# Reading an antibody interface through its mutations

Our target is a DUF1643 domain-containing protein from Pseudomonas.

Target sequence: MTAIISECGTYRYQLTRPGDMHADKGAALFLMLNPSTADATLDDPTIRRCRAFARAWGCNGITVANLYALRATNPADLWKSFDPVGPENDQYLRHLAREHTDVVCAWGANAQAERAEIVTRLLLGAGARLWCLGTTKDGHPRHPLYVRGDHPLLRWPEVTP

Starting antibody Fv, with heavy (HC) and light (LC) chains each numbered sequentially: VH: EVQLVQSGAEVKKPGESLKISCKGSGYTFADYFIGWVRQMPGKGLEWMGDIFPDRSYIYYSEKFKVQVTISADKSISTAYLQWSSLKASDTAMYYCARSYTDTFGELAYWGQGTLVTVSS VL: DIVMTQTPLSLSVTPGQPASISCRSSQSLDEPKSDSELHWYLQKPGQSPQLLIYEISNRFEGVPDRFSGSGSGTDFTLKISRVEAEDVGVYYCMQSSGDTLTFGQGTKVEIK

Co-folded model of the target and the binder:
Amino acid sequence: MTAIISECGTYRYQLTRPGDMHADKGAALFLMLNPSTADATLDDPTIRRCRAFARAWGCNGITVANLYALRATNPADLWKSFDPVGPENDQYLRHLAREHTDVVCAWGANAQAERAEIVTRLLLGAGARLWCLGTTKDGHPRHPLYVRGDHPLLRWPEVTP
Amino acid sequence: EVQLVQSGAEVKKPGESLKISCKGSGYTFADYFIGWVRQMPGKGLEWMGDIFPDRSYIYYSEKFKVQVTISADKSISTAYLQWSSLKASDTAMYYCARSYTDTFGELAYWGQGTLVTVSS
Amino acid sequence: DIVMTQTPLSLSVTPGQPASISCRSSQSLDEPKSDSELHWYLQKPGQSPQLLIYEISNRFEGVPDRFSGSGSGTDFTLKISRVEAEDVGVYYCMQSSGDTLTFGQGTKVEIK
Repeated sequence: MTAIISECGTYRYQLTRPGDMHADKGAALFLMLNPSTADATLDDPTIRRCRAFARAWGCNGITVANLYALRATNPADLWKSFDPVGPENDQYLRHLAREHTDVVCAWGANAQAERAEIVTRLLLGAGARLWCLGTTKDGHPRHPLYVRGDHPLLRWPEVTP
Repeated sequence: EVQLVQSGAEVKKPGESLKISCKGSGYTFADYFIGWVRQMPGKGLEWMGDIFPDRSYIYYSEKFKVQVTISADKSISTAYLQWSSLKASDTAMYYCARSYTDTFGELAYWGQGTLVTVSS
Repeated sequence: DIVMTQTPLSLSVTPGQPASISCRSSQSLDEPKSDSELHWYLQKPGQSPQLLIYEISNRFEGVPDRFSGSGSGTDFTLKISRVEAEDVGVYYCMQSSGDTLTFGQGTKVEIK
């Protein structure tokens, strides 16, 4: 179990959780909205859900990264900060995209469209393939808590020739 | 064993504020969605919105998005529905309901309802 | 929003006879394919709604097997094989597709 947290504790750029010893694949990379302020050593409901999906896919645990690195339990608090993204977040996202072939996008309806577009281009430019668990009415990848555990992975964004 | 107990009936005048409550017991409160449903006198059921209390993920019906505020205090296992300025058209029965699983969807366990009456 | 239309709006049924309630959605509920997003509720006189059927055809805890649900796409049906006095009330369908929940108008079932 690891987490990459800024020195001041304000930002969490990366979180990892171990997988099953029988897993044949690497860790599943989930791209979420923002980290919680809850204890980083305990799994919240979202992390438990992501681990369940990864286990079902045969992955060796999870890595979690975020559109916004600001640690906040309530997503509304993102918009009260001068810098919800965090000064190093895009650097970590670019690095993770190069290390992972596949990224599961699952940040939900609370993301701002401009930030989601910037990160999507960053990940595609780094050579990642993007997936989702369905989309919201406004086209955002659905959050794992809104999706049944047997929902298939879908390519995302939907490919245009 | 799962129980949702709502606050008592309210009689209010137009323009007053109101906050009604829904206390959950018999389960881990923060791990399940709580939805709010309105039933106007003699009418059907209308979903108003829901909250996932662990992170305060809130989704509103477009009809109610600017009319009410949904919140929760997970430390006391309680969800809230709140108006800043009531109208006579807010006269209705209000139910809270919990999802069956930790996933958004069906409303499985229901509170007893809170009757709100708004009259001048 | 997805509109749910129930028919009939009222039923008067002789005890022991079958009853059938239809629910139609304004758009298909088959997406995404792994989700079964249509549910049925009963509100007995003076009571809170109660879940009867979830995900089209699954009976909720304690629901008698005389209740069954079926359907796909835009057309869904709740059947009561033999109506009993305790079955009186208003029946609602509800969709949970996408980001919103929408109830049908309700079907009042009475014993004649």

However reasonable they look, the structures and binding effects we discuss are all computed predictions, not measurements.

## Step 1: HC R55L/Y57T

We begin with R55L/Y57T in the second heavy-chain loop, CDR-H2, and the pair is predicted to be very harmful relative to the starting design, our current lead. In that lead, HC Arg55 hydrogen-bonds to the target backbone at Asn34, Ala72 and Thr73, bonds to the Asn34 side chain, and rests against Ser36. HC Tyr57 lies against target Pro75, His143 and Leu145 and hydrogen-bonds to the histidine. The variant cannot be placed reliably on the target, and with two mutations we cannot apportion the damage.

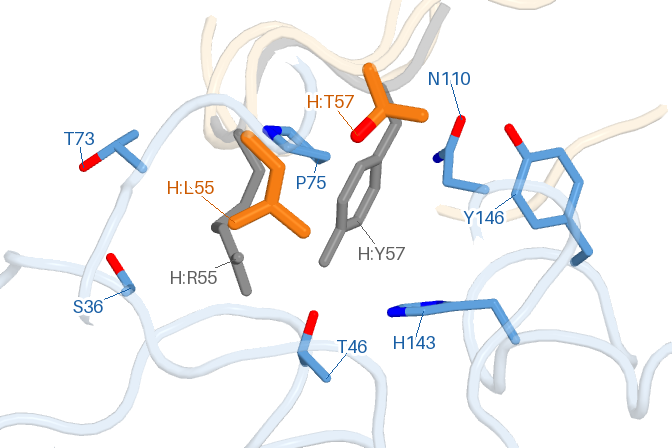
HC R55L/Y57T overlaid on the earlier pose, with old side chains in gray, new ones in orange, and target residues including Ser36, Thr73, Pro75 and His143 in blue. Dashes in these pictures mark polar contacts in a single prediction; a bond that most other predictions lack is treated as absent in the text.

## Step 2: HC R55E

Now take HC R55E alone, which is predicted to weaken binding greatly. No dependable pose emerges, so we reason from the original contacts. Arginine donates hydrogen bonds, which suits backbone carbonyl oxygens. Glutamate cannot do that, and it would probably bring a negative charge close to target Asp44.

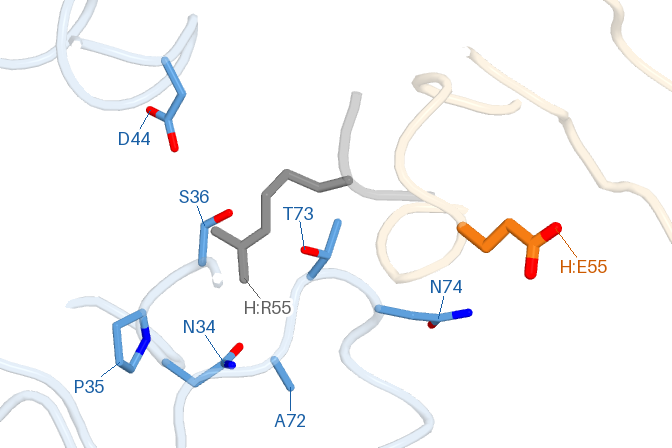
HC R55E overlaid on the earlier pose, near target Asn34, Asp44, Ala72 and Thr73.

## Step 3: HC R55Q

With HC R55Q, the design ranks far worse than the current lead, and its placement is uncertain. Glutamine is neutral and can donate hydrogen bonds, so charge reversal is not the only way to spoil this position. It likely lacks the reach and the array of donors to engage target Asn34, Ala72 and Thr73 together.

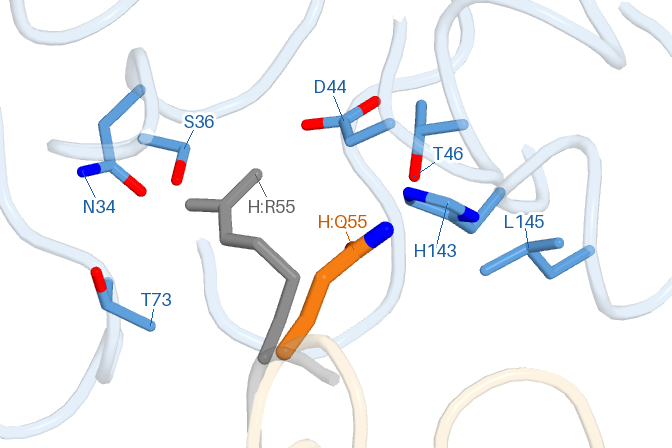
HC R55Q overlaid on the earlier pose, beside target Asn34, Ser36, Asp44 and Thr73.

## Step 4: HC F52L

Staying in CDR-H2, we come to HC F52L, whose predicted effect is strongly negative. HC Phe52 sits against target Pro45, in a helix, and Leu145, in a loop. Leucine is also hydrophobic, yet the variant has no convincing pose. Presumably the broad, flat ring bridges those two residues in a way a smaller, branched side chain cannot.

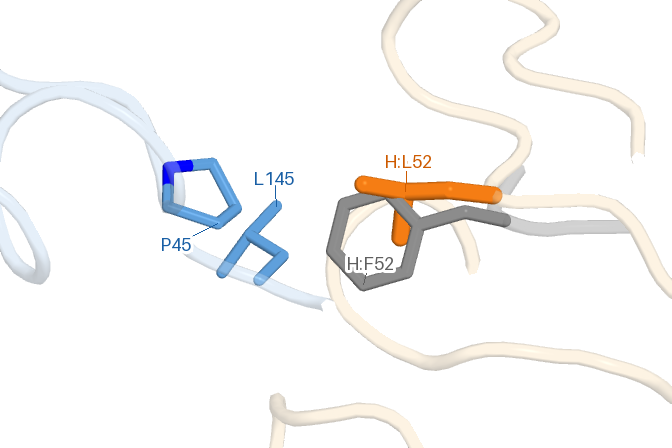
HC F52L with target Pro45 and Leu145.

## Step 5: HC D102M/T103Q

Over in CDR-H3, HC D102M/T103Q is predicted to diminish binding sharply. Both original residues engage Arg49 on the target helix, HC Asp102 by a salt bridge and HC Thr103 by a hydrogen bond. We have no trustworthy view of the new contacts. Removing an acid beside an arginine is a plausible cause, but neither mutation is tested alone.

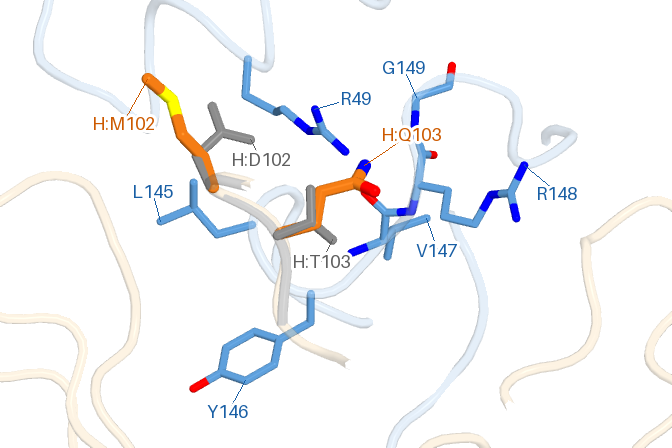
HC D102M/T103Q overlaid on the earlier pose, with target Arg49, Leu145, Tyr146 and Arg148.

## Step 6: HC D50E/R55Q

Next comes HC D50E/R55Q, which ranks far worse and yields no reliable pose. HC Asp50, in CDR-H2, only grazes target Tyr146, whereas HC Arg55 holds the hydrogen-bond network we have met. Since R55Q alone is predicted to be very harmful, it could explain this result. Of D50E we can say only that it brings no rescue.

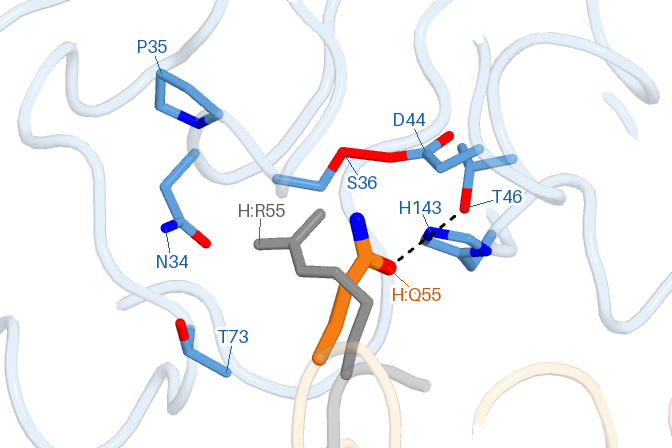
HC R55Q with target Asn34, Ser36, Asp44 and Thr73.

## Step 7: HC Y57G

For HC Y57G, the predicted effect is large and negative. Glycine removes the ring that meets target Pro75, His143 and Leu145, along with the hydroxyl available for hydrogen bonding. It may also loosen the loop carrying HC Arg55. The pose is too uncertain to separate these explanations, but position 57 appears to matter in its own right.

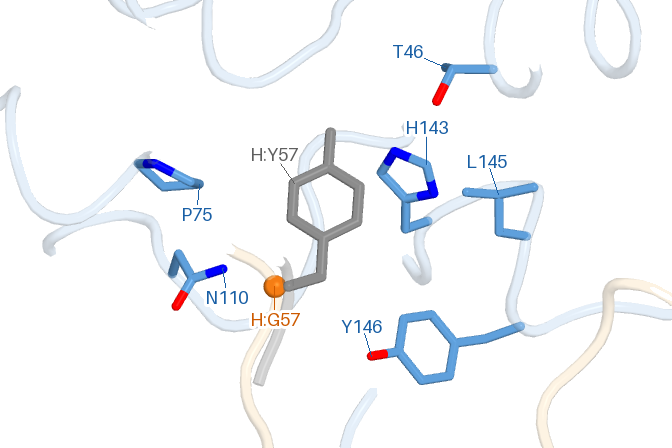
HC Y57G overlaid on the earlier pose, among target Pro75, His143 and Leu145.

## Step 8: HC R55S/LC G98A

Mutating both chains, HC R55S/LC G98A is predicted to weaken binding severely. Serine seems much too short to reproduce the bonds of HC Arg55. LC Gly98, in CDR-L3, hydrogen-bonds through its backbone to target Arg142, and an added methyl group might disturb that geometry. Without a credible pose or a separate test, the alanine's role stays open.

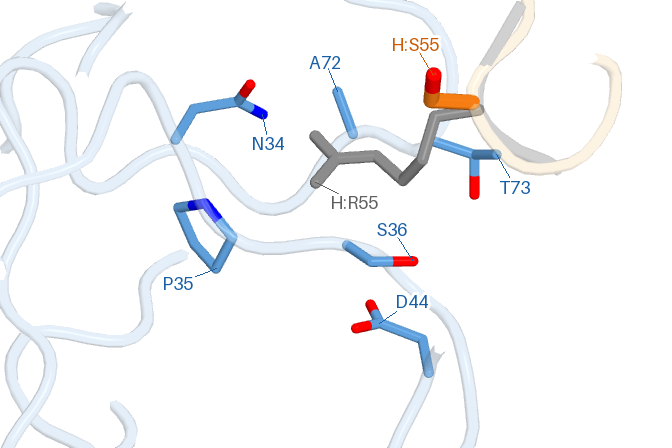
HC R55S overlaid on the earlier pose, facing target Asn34, Ser36, Ala72 and Thr73.

## Step 9: LC D99E

One residue along CDR-L3, LC D99E is predicted to be helpful, and this variant becomes the current lead. LC Asp99 touches target Thr136 and hydrogen-bonds to the backbone of Lys137. LC Glu99 gives up that bond but keeps the Thr136 contact, meets target Tyr146 and forms a salt bridge with Arg142. Notice that the charge is unchanged. One extra methylene apparently brings it within reach of a positive partner.

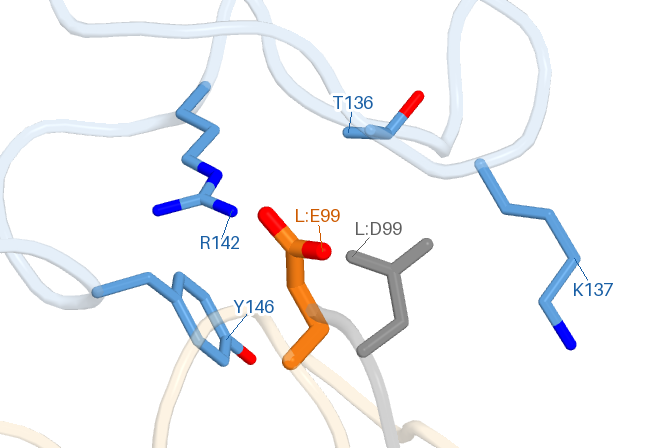
LC D99E with target Thr136, Lys137, Arg142 and Tyr146.

## Step 10: HC R55S

With LC Glu99 in place, HC R55S ranks far worse than the current lead. Here HC Arg55 hydrogen-bonds to target Asn34 and Thr73 and leans on Ser36, while the serine variant has no well-defined placement. This time there is no LC G98A to share the blame, so losing the arginine's long polar reach appears sufficient.

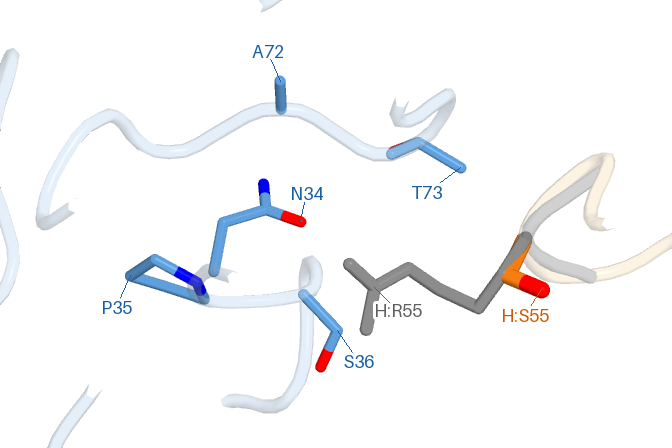
HC R55S overlaid on the earlier pose, with target Asn34, Pro35, Ser36, Ala72 and Thr73.

## Step 11: HC F104L

In CDR-H3, HC F104L is predicted to be very harmful. HC Phe104 presses against target Tyr146 and shares a main-chain hydrogen bond with Leu145. Leucine still touches the tyrosine, but the hydrogen bond disappears, suggesting that the ring helps position its own backbone.

The changes also spread. LC Glu99 trades its salt bridge with target Arg142 for contacts with Lys137, LC Asp1 loses its salt bridge to that lysine, and LC Pro32 leaves target His151. A new contact between HC Thr103 and target Val147 evidently does not compensate.

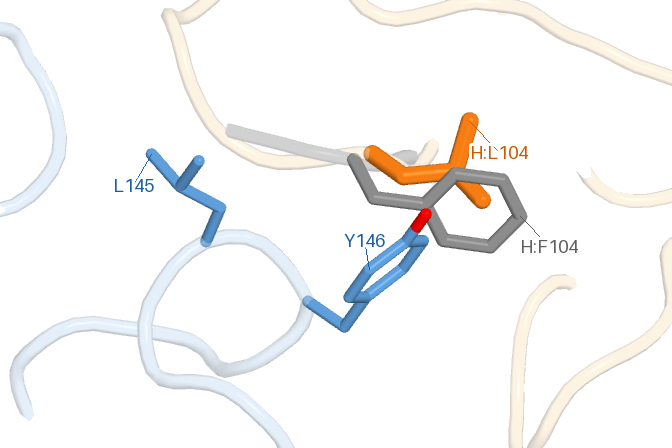
HC F104L beside target Leu145 and Tyr146.

## Step 12: HC D54L/LC S96K

The combination HC D54L/LC S96K is predicted to boost binding greatly, and both mutations join the current lead. HC Asp54, in CDR-H2, touches target Pro45 but sits near another acid, target Asp44. Leucine rests against Asp44 instead, presumably relieving the repulsion. In CDR-L3, LC Ser96 has no consistent target contact, whereas the longer lysine hydrogen-bonds to the backbone of target Tyr146.

Elsewhere, HC Asp102 gains contact with target Pro45 and a salt bridge to Arg48, and the backbone of LC Pro32 bonds to target His151. Meanwhile HC Tyr57 loses its hydrogen bond to target His143 and its contact with Leu145, and HC Thr103 loses its bond to target Arg49. Either mutation, or both, could drive the net gain.

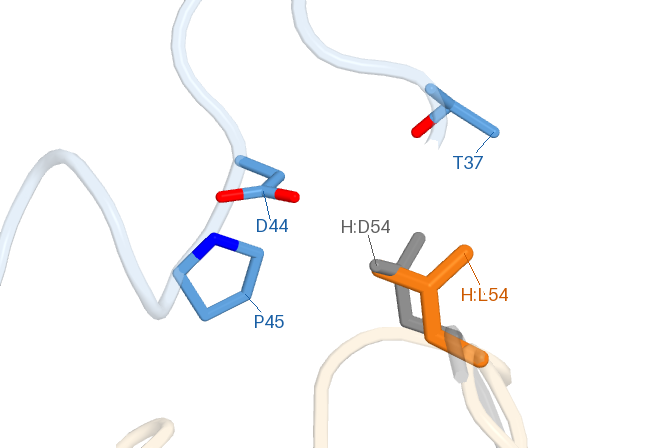
HC D54L with target Thr37, Asp44 and Pro45.

## Step 13: HC R55N

On this background, HC R55N has a strongly negative predicted effect. In the current lead, HC Arg55 still bonds to target Asn34 and the backbone of Thr73. Asparagine is polar but probably too short to span them, and the variant cannot be positioned with confidence. The gains elsewhere have not made the arginine dispensable.

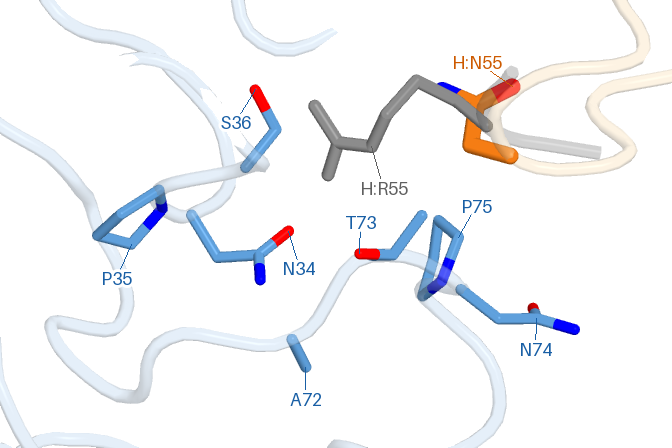
HC R55N overlaid on the earlier pose, near target Asn34, Ser36, Thr73 and Asn74.

## Step 14: HC D102E

Back in CDR-H3, HC D102E is predicted to strengthen binding, and we carry it forward. Aspartate and glutamate both touch target Pro45 and form a salt bridge with Arg48, so the local contacts do not explain the gain. A main-chain hydrogen bond does appear between LC Lys33 and target Thr135. The longer acid may let the antibody settle a little differently, though that is an inference.

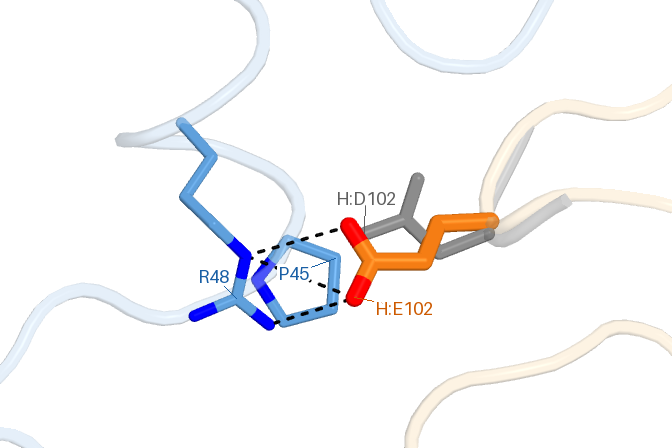
HC D102E with target Pro45 and Arg48.

## What this target wants from a binder

The best design of the series carries HC D54L/D102E and LC S96K/D99E. It ranks far better than the start, and its interface is predicted with confidence.

Final sequence: VH: EVQLVQSGAEVKKPGESLKISCKGSGYTFADYFIGWVRQMPGKGLEWMGDIFPLRSYIYYSEKFKVQVTISADKSISTAYLQWSSLKASDTAMYYCARSYTETFGELAYWGQGTLVTVSS VL: DIVMTQTPLSLSVTPGQPASISCRSSQSLDEPKSDSELHWYLQKPGQSPQLLIYEISNRFEGVPDRFSGSGSGTDFTLKISRVEAEDVGVYYCMQKSGETLTFGQGTKVEIK

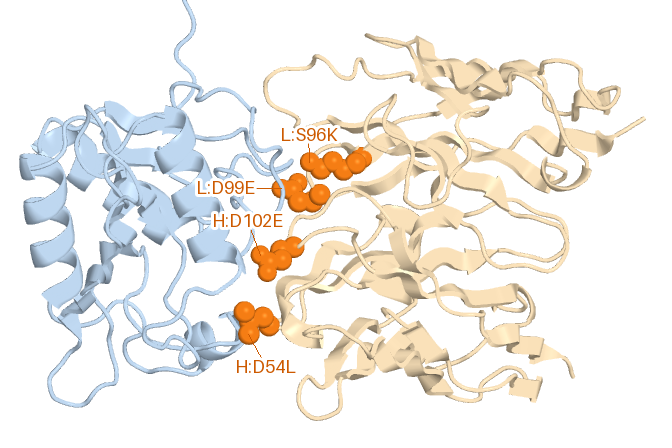
The whole final complex, with the target in pale blue, the binder in pale orange and side chains that differ from the start as orange spheres.

So what do the predictions favor? First, arginine at HC 55, bonding to the target loops around Asn34 and Thr73. They also favor aromatic rings: HC Phe52 against target Pro45 and Leu145, HC Tyr57 against Pro75 and His143, and HC Phe104 against Tyr146.

Around that core, they favor acids facing the target's arginines, with glutamate ahead of aspartate at HC 102, opposite Arg48, and at LC 99, opposite Arg142. An uncharged leucine at HC 54 and a long hydrogen-bond donor, lysine, at LC 96 are favored as a pair.

The predictions argue against shortening HC Arg55, even to another polar residue, against swapping either phenylalanine for leucine, and against stripping the ring from HC Tyr57. More tentatively, because the evidence comes from paired mutations, they suggest avoiding an acid beside target Asp44 and keeping the one that faces Arg48 and Arg49.